# Tuning a nanobody against a Cro/CI family regulator

The surface in question is a patch of short helices and connecting loops on a Cro/CI family transcriptional regulator from Enterobacterales. It mixes aliphatic and aromatic side chains with prolines and a few charged residues. The binder is a 123-residue nanobody (VHH).

Target sequence: MKPVIKTKITGLATKSEIARRIGVKPQAVHQWMLKHIPPYQVIPFCAALEWSVTPHQVDPVLYPNPNDGLPAELHGSSAAA

Starting nanobody: QVQLQESGGGLVQAGGSLRLSCTASGRTSDIYWMGWFRQAPGKDREFVAAIIWNGGITDNAGSVKGRFTISRDNAKNTVYLQMNSLKPEDTAVYYCAANTISYGSGYRLYQYWGQGTQVTVSS

Backbone model:
Amino acid sequence: MKPVIKTKITGLATKSEIARRIGVKPQAVHQWMLKHIPPYQVIPFCAALEWSVTPHQVDPVLYPNPNDGLPAELHGSSAAA
Amino acid sequence: QVQLQESGGGLVQAGGSLRLSCTASGRTSDIYWMGWFRQAPGKDREFVAAIIWNGGITDNAGSVKGRFTISRDNAKNTVYLQMNSLKPEDTAVYYCAANTISYGSGYRLYQYWGQGTQVTVSS
């Protein structure tokens, strides 16, 4: 995950709040931000941030296209702002 | 509104194999991933493996990588965990889990659990 995306995420919600929304322990989110988000958690993570970051921005290897993993109603390119 | 039914647990000797199955029913259209967690006595529940429903991307915990394989049958809303080269340390209750995402009101994340199936690996 690029540093600019990490900075955006920390401005959107606390690690504890993200963890509460996903249903994991805050320490798990802390480790994800230090290392990487597990593949199966990428979509829940973006959803917990109300799609203010996209799966492509979070993990461009798993989601190589800008709309990969986005809900269909968000494919108009306005979601990832 | 998602129900999960596990099967395939049991007793096996070290080095043996088991295949777990989990079938989802109810409102399955919103399933994003299905997978397996396990809990050994005196330990926290831990992630084992998951498969992302659309696209088929899999994720495995490091402790089972190369030994366990998760797969799916979309037509049956079923995931399988093939467990090979079993060790006594794999002894646990294995829980099927599913995660759904509702997009109709921003986001809603729900996690569903099966009742668990016992896997016992004797030395």

Every structure and every verdict on binding here comes from computation, not measurement. Numbering runs sequentially along each chain, with no antibody scheme. Replacements are always in the nanobody, and each round is compared with the parent sequence, meaning the best design so far. The starting nanobody cannot be placed on the target with confidence.

## Round 1: I57L + D59N

For the I57L + D59N variant, the predicted result is a loss of binding relative to the parent sequence. These conservative CDR2 replacements move a branch point and remove a negative charge. Neither version docks reliably, so contacts cannot explain the difference, and the starting sequence stays.

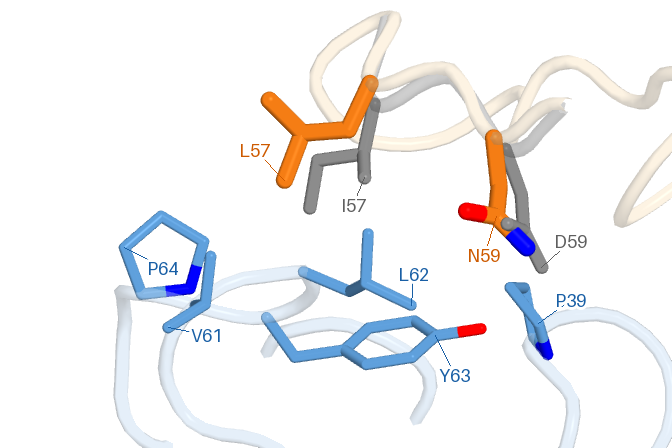
I57L + D59N near target P39, V61, L62 and Y63, with the old binder overlaid on the new pose (old side chains gray, new ones orange, target residues blue). Only one of the repeated predictions is pictured each time, with dashes for its possible hydrogen bonds; some don't hold up in repeat predictions, and the text doesn't count them.

## Round 2: D59S + L109V

Modelling D59S + L109V suggests poorer binding. Both side chains shrink, one in CDR2 and one in CDR3. Again there is no trustworthy pose to interpret, and the pair is dropped.

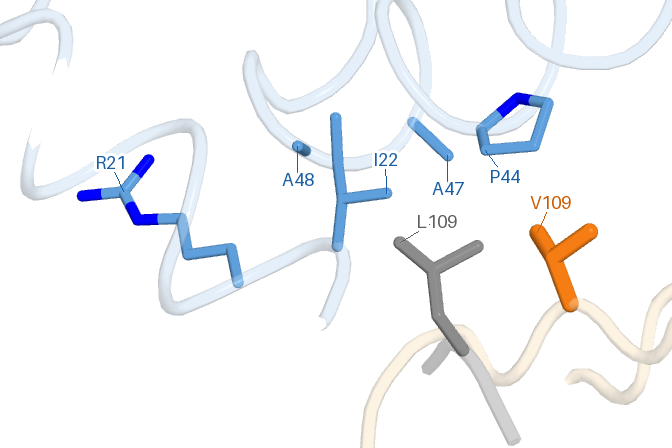
L109V with target R21, I22, P44, A47 and A48.

## Round 3: G55S + N99M + Y107W

When G55S + N99M + Y107W is introduced, predicted binding improves greatly. A credible pose now appears. In CDR3, M99 lies against target I22 and P44, while W107 rests on target W51 and P71. S55 in CDR2 makes no consistent contact.

Trading a polar amide for methionine and enlarging an aromatic ring both plausibly suit these nonpolar partners, though the individual contributions can't be separated. All three replacements enter the parent sequence.

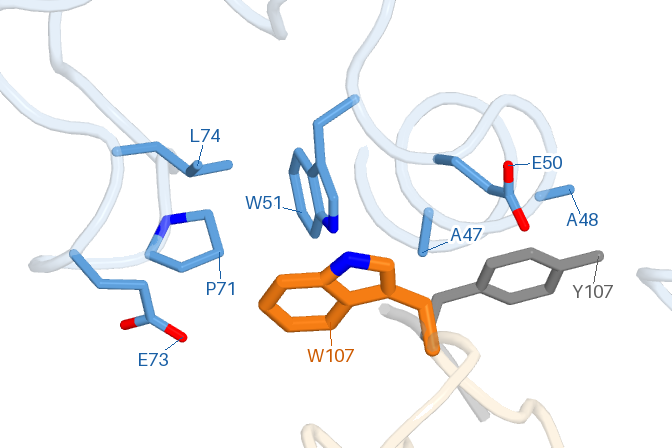
Y107W among target A47, E50, W51, P71 and E73.

## Round 4: I57F + I101L

Introduced into the parent sequence, I57F + I101L produces a predicted loss in binding. In CDR2, F57 keeps isoleucine's contact with target L62 and adds V61. In CDR3, I101 sits against target I43, whereas L101 only grazes I43, W51 and G69. Leucine's different branching may loosen the fit, but the ring at 57 could also be responsible. Neither is kept.

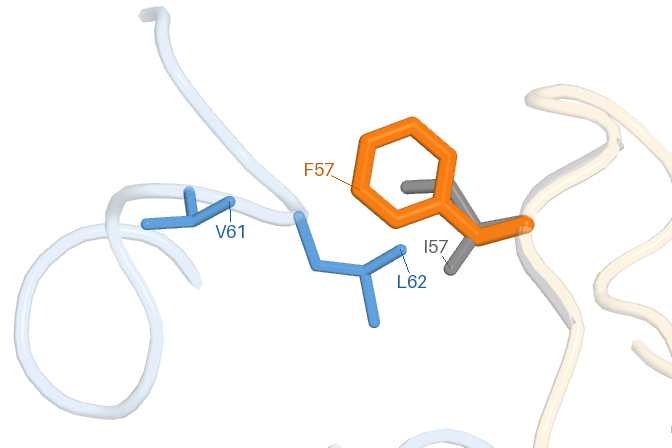
I57F beside target V61 and L62, with the old binder overlaid on the new pose.

## Round 5: Y32F + A50Q + Q111Y

Set against the parent sequence, Y32F + A50Q + Q111Y is predicted to bind far less well. Beforehand, Y32 in CDR1 covers target I43 and P44, A50 in CDR2 meets target Y40, and Q111 in CDR3 brushes target I22 and G23. Afterwards the model has no reliable placement. Glutamine may crowd Y40 where a methyl group fits, although any of the three could be at fault, and all are discarded.

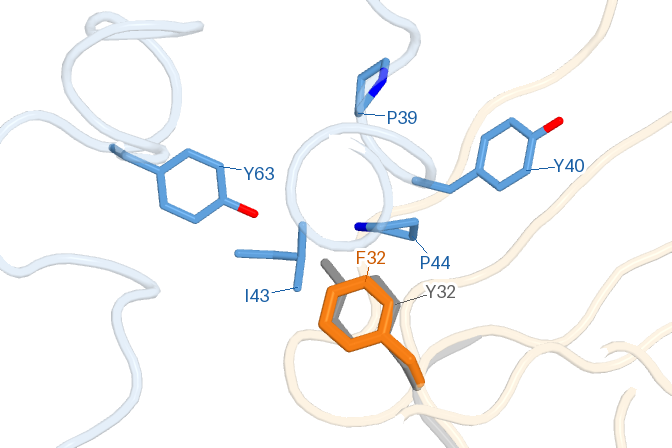
Y32F near target Y40, I43 and P44, with the variant overlaid on the earlier pose.

## Round 6: I52F + I57V

The prediction for I52F + I57V is strongly affinity-reducing. In the parent's CDR2, I52 touches target Y40 and I57 touches target L62, but the variant no longer docks convincingly. A rigid ring may be too bulky beside Y40, or valine too short to reach L62. Both isoleucines stay.

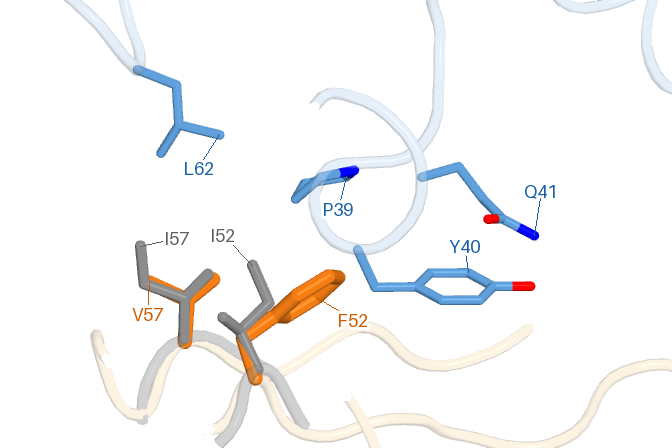
I52F + I57V near target P39, Y40 and L62, with the variant overlaid on the earlier pose.

## Round 7: D59E + W107Y

With D59E + W107Y, the computed result is a loss of binding relative to the parent sequence. D59 lies against target P39 and Y40, while the longer E59 meets P38 and P39 and gives up Y40. Y107 keeps tryptophan's partners, target W51 and P71, and adds A47, though with a smaller ring. The lost Y40 contact and the reduced aromatic surface are both plausible costs. The parent is retained.

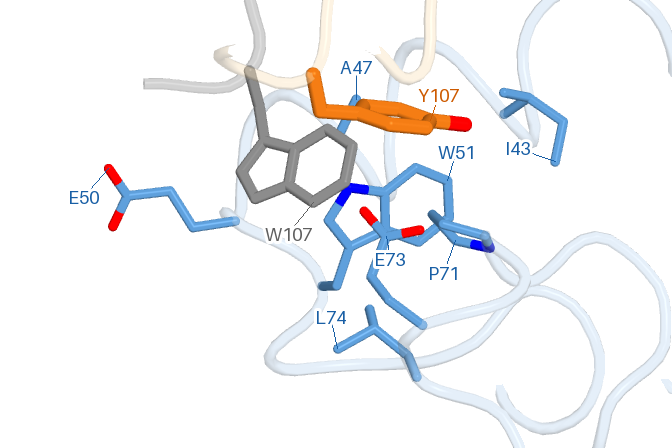
W107Y with target A47, E50, W51 and P71.

## Round 8: L109F

Modelling L109F on its own suggests poorer binding. L109 nestles among target I22, P44 and A48. Phenylalanine keeps I22 and A48 but exchanges P44 for A47. Both side chains are hydrophobic, so the likely issue is shape, with branched leucine suiting this helical surface better than a flat ring. Leucine stays.

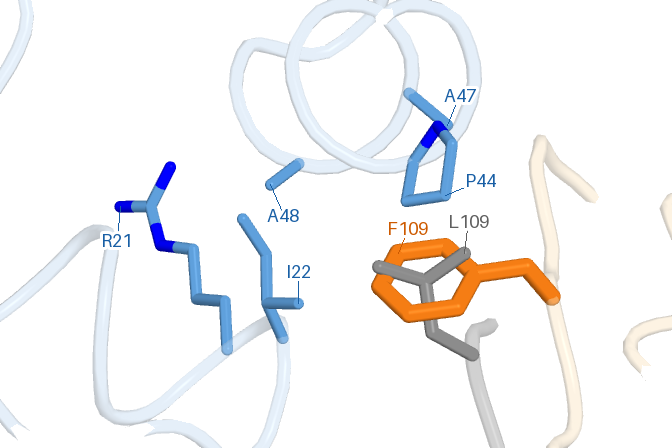
L109F among target I22, P44, A47 and A48.

## Round 9: T100V + G106K + Y110S

When T100V + G106K + Y110S goes into the parent sequence, modelled binding improves. None of these CDR3 positions touches the target consistently, before or after, so contacts don't explain the gain. An effect on loop conformation is possible, especially with a flexible glycine removed, but that is conjecture. All three carry forward.

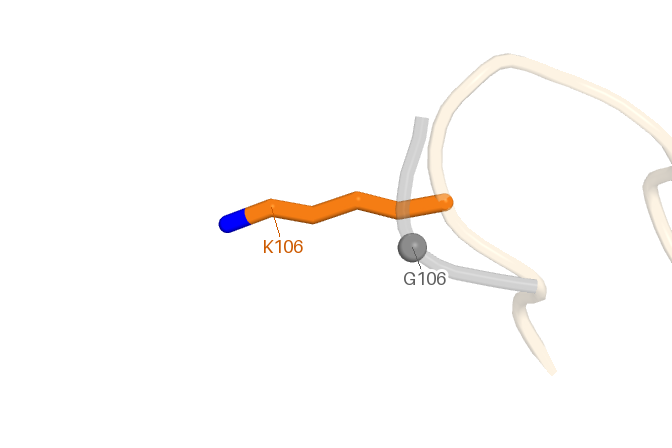
G106K, with no target residue close enough to be drawn.

## Round 10: Y32M + Y103V + W107N

Introducing Y32M + Y103V + W107N produces a large loss in predicted binding. N107 hydrogen-bonds to target W51, but tryptophan's packing against W51 and P71 is gone. M32 holds target I43 and trades P44 for G69, while CDR3 position 103 has no stable contact either way.

The pose also shifts. Nanobody A50, I52 and D59 leave target Y40, although W33 and F37 form new contacts with it and I52 finds target Y63. A small amide is probably a poor substitute for a broad ring, but it isn't tested alone. Nothing is kept.

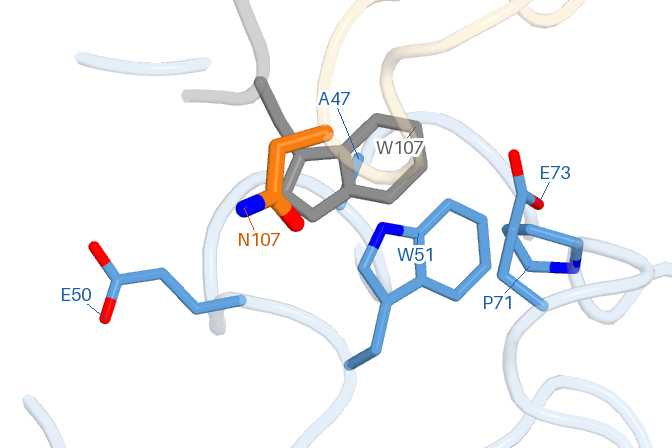
W107N with target E50, W51 and P71.

## Round 11: Y32V + S102R

Compared with the parent sequence, Y32V + S102R is predicted to be the superior binder. V32 touches target I43 and P44 just as tyrosine does, and CDR3 position 102 makes no lasting contact as either serine or arginine. Elsewhere, nanobody W33 gains a hydrogen bond to the backbone of target Y40 and I57 picks up target L62, while I101 loses target P44.

Compact valine may let its CDR1 neighbour W33 settle better, though R102 could also contribute. Both join the parent sequence.

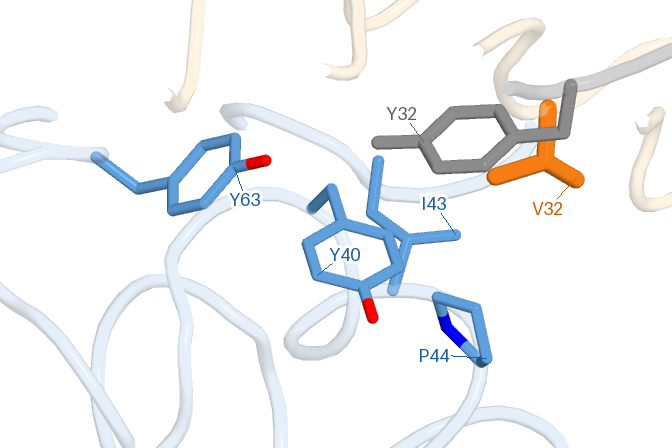
Y32V beside target Y40, I43 and P44.

## Round 12: Y103K

The computed verdict on Y103K is affinity-enhancing. In the current parent, Y103 leans on target P71, whereas lysine only skims target E73. Nanobody I101 gains target I43 and P44, W107 gains a backbone hydrogen bond to target E50, and V32 loses target P44.

A positive charge near glutamate may help, but no salt bridge is evident. The benefit could equally come from the rest of CDR3 seating better. K103 carries forward.

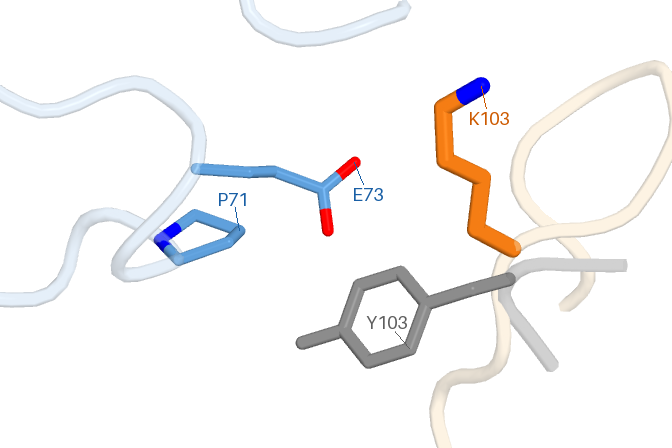
Y103K near target P71 and E73.

## Round 13: D59N + L109F

For D59N + L109F, the predicted result is a loss of binding relative to the parent sequence. N59 preserves aspartate's contacts with target P39 and Y40, including a hydrogen bond to the Y40 backbone. F109 keeps target I22, P44, A47 and A48 and adds R21.

The losses lie elsewhere: W33's hydrogen bond to target Y40, M99's contact with target P44 and I101's with target I43, although V32 regains P44. The ring may disturb its neighbours, which would fit round 8. The pair is dropped.

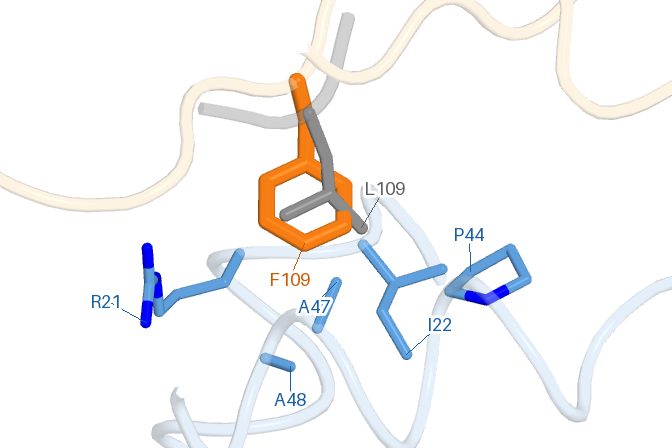
L109F with target R21, I22, P44, A47 and A48.

## Round 14: W33D + W107F

Modelling W33D + W107F suggests much poorer binding. In the parent, W33 lies against target Y40 and hydrogen-bonds to its backbone. W107 spans target E50, W51, P71 and E73, with a backbone hydrogen bond to E50. With a small acid and a smaller ring in their places, no dependable pose remains. Lost aromatic surface is a likely cause, and both tryptophans stay.

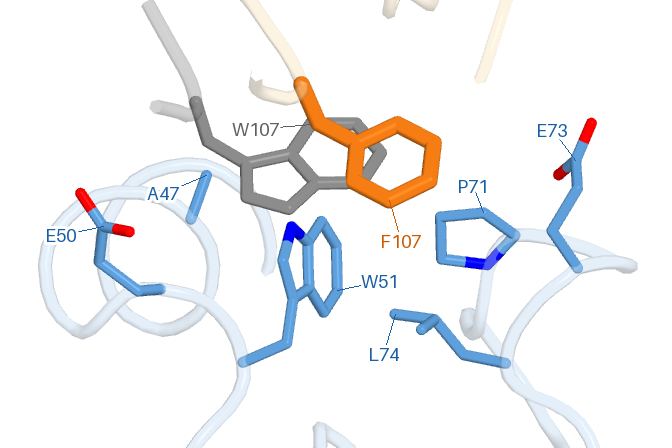
W107F among target E50, W51, P71 and E73.

## Round 15: W33I

When W33I alone is introduced, predicted binding declines sharply. Isoleucine still touches target Y40, but the hydrogen bond disappears, and its side chain has no donor to offer. Nanobody V32, I52 and M99 lose target I43, Y40 and P44, respectively. New contacts, from M99 to target Y40 and from I101 and W107 to target W51, do not compensate.

Hydrophobicity alone is evidently insufficient here. Tryptophan's broad ring and its NH group probably both matter, and W33 is retained.

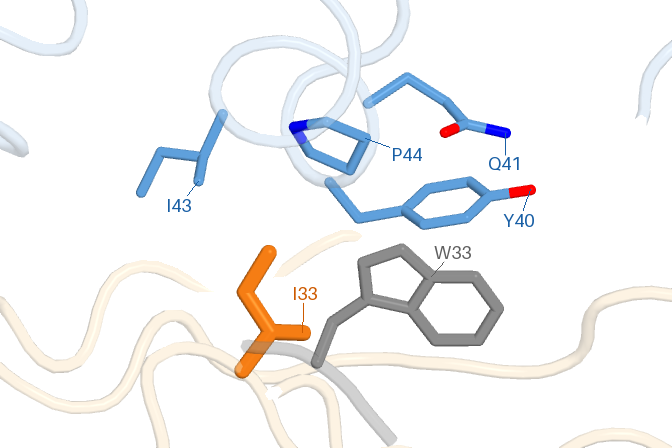
W33I beside target Y40, Q41, I43 and P44.

## Round 16: W33Y + D59E + L109E

Introduced together, W33Y + D59E + L109E produce a large predicted loss in binding. Y33 keeps both the packing and the hydrogen bond with target Y40, but E59 holds only target P39. E109 leaves target I22, A47 and A48 and meets I43 and P44.

The pose moves, taking nanobody A50 and I52 off target Y40 and bringing I52 to target L62 and Y63. A carboxylate on leucine's nonpolar patch is likely costly, and glutamate at 59 misses Y40 as it does in round 7. Tyrosine's own effect is unresolved, and all three are discarded.

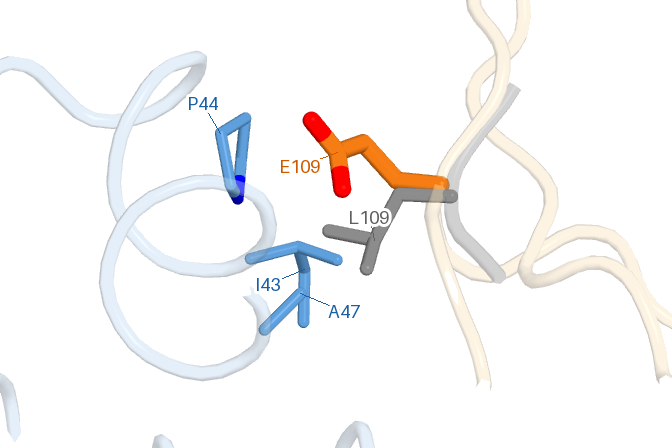
L109E near target I43, P44 and A47, with the old binder overlaid on the new pose.

## Round 17: W33S + D59W

Set against the parent sequence, W33S + D59W is computed to be a far inferior binder. Serine makes no sustained contact with the target. W59 covers target P39, Y40 and L62 but lacks aspartate's hydrogen bond, so both positions lose their bonds to the Y40 backbone. Nanobody I101 also loses target P44, and L109 loses target I22. A tryptophan at 59 apparently cannot stand in for the one at 33, and the parent stays.

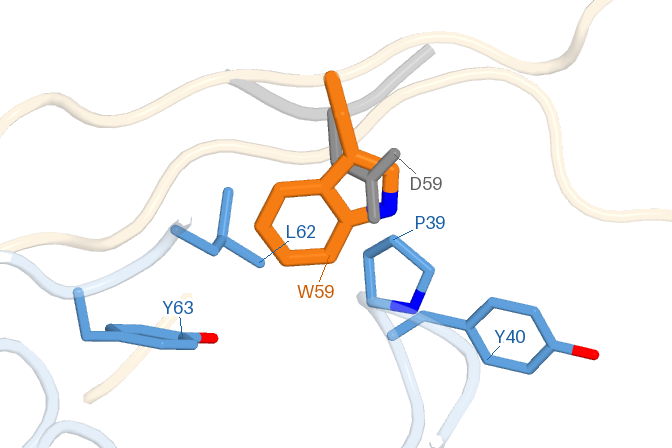
D59W near target P39, Y40 and L62, with the old binder overlaid on the new pose.

## Round 18: D59Y + I101L + L109M

The prediction for D59Y + I101L + L109M is affinity-reducing. Y59 adds target P38 but forfeits the hydrogen bond to target Y40. L101 slides off target I43 and P44 to sit on A47 and W51, echoing its weakened hold on I43 in round 4. M109 keeps leucine's partners and adds target R21, while W107 loses target E73. The changes at 59 and 101 offer the more obvious explanations, though neither is isolated. None is kept.

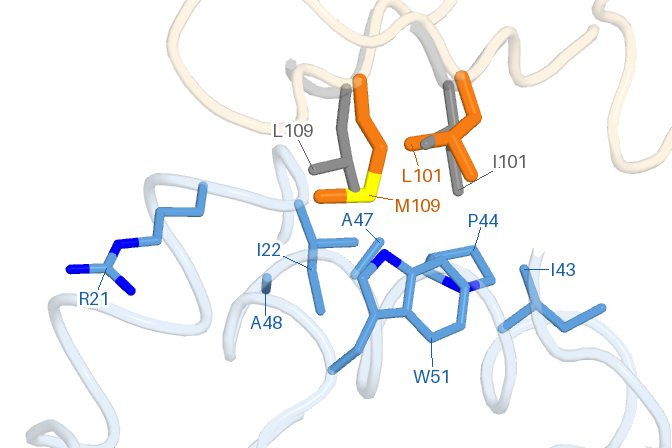
L109M + I101L among target I22, I43, P44, A47 and W51.

## The resulting design

The best design is the parent sequence from round 12, carrying Y32V + G55S + N99M + T100V + S102R + Y103K + G106K + W107 in place of Y107 + Y110S. It has a confidently modelled interface and is predicted to bind far better than the start.

Final nanobody: QVQLQESGGGLVQAGGSLRLSCTASGRTSDIVWMGWFRQAPGKDREFVAAIIWNSGITDNAGSVKGRFTISRDNAKNTVYLQMNSLKPEDTAVYYCAAMVIRKGSKWRLSQYWGQGTQVTVSS

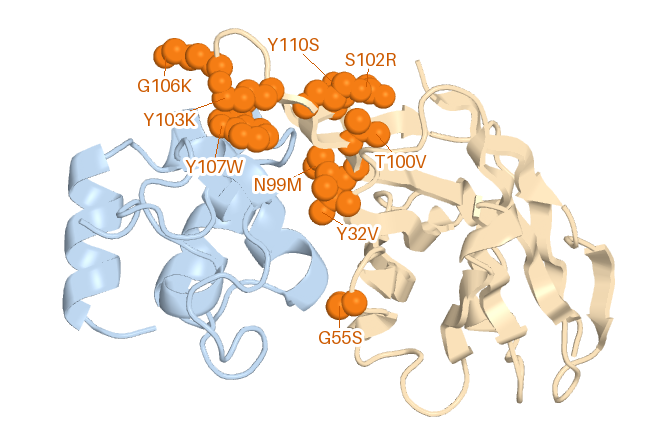
The whole final complex, with the target pale blue, the binder pale orange and the side chains that differ from the start as orange spheres.

## What the predictions favor on this target

Target Y40 is the hub. Nanobody W33, A50, I52, D59 and framework residues F37 and F47 surround it, with W33 and D59 hydrogen-bonding to its backbone. The predictions favor tryptophan at 33, the best-supported choice because a single replacement tests it. From combined replacements, they also lean toward a small residue at 50, a short acid at 59, and isoleucines at 52 and at 57, which meets target L62.

The helical surface of target I22, I43, P44, A47 and A48 suits nonpolar, non-aromatic side chains: nanobody V32, M99, I101 and L109. Beside it, Q111 hydrogen-bonds to the backbone of target I22. The patch around target W51 and P71 appears to favor a large aromatic, here W107, and lysine is preferred to tyrosine at nearby position 103.

The predictions argue against isoleucine at 33 and phenylalanine at 109. Less directly, they disfavor other small residues at 33, shrinking W107, adding bulk around target Y40, leucine at 101 and a negative charge at 109. Nanobody K106 ends up near the like-charged target R21, so its arrival in a favorable round is no reason to add more positive charge there.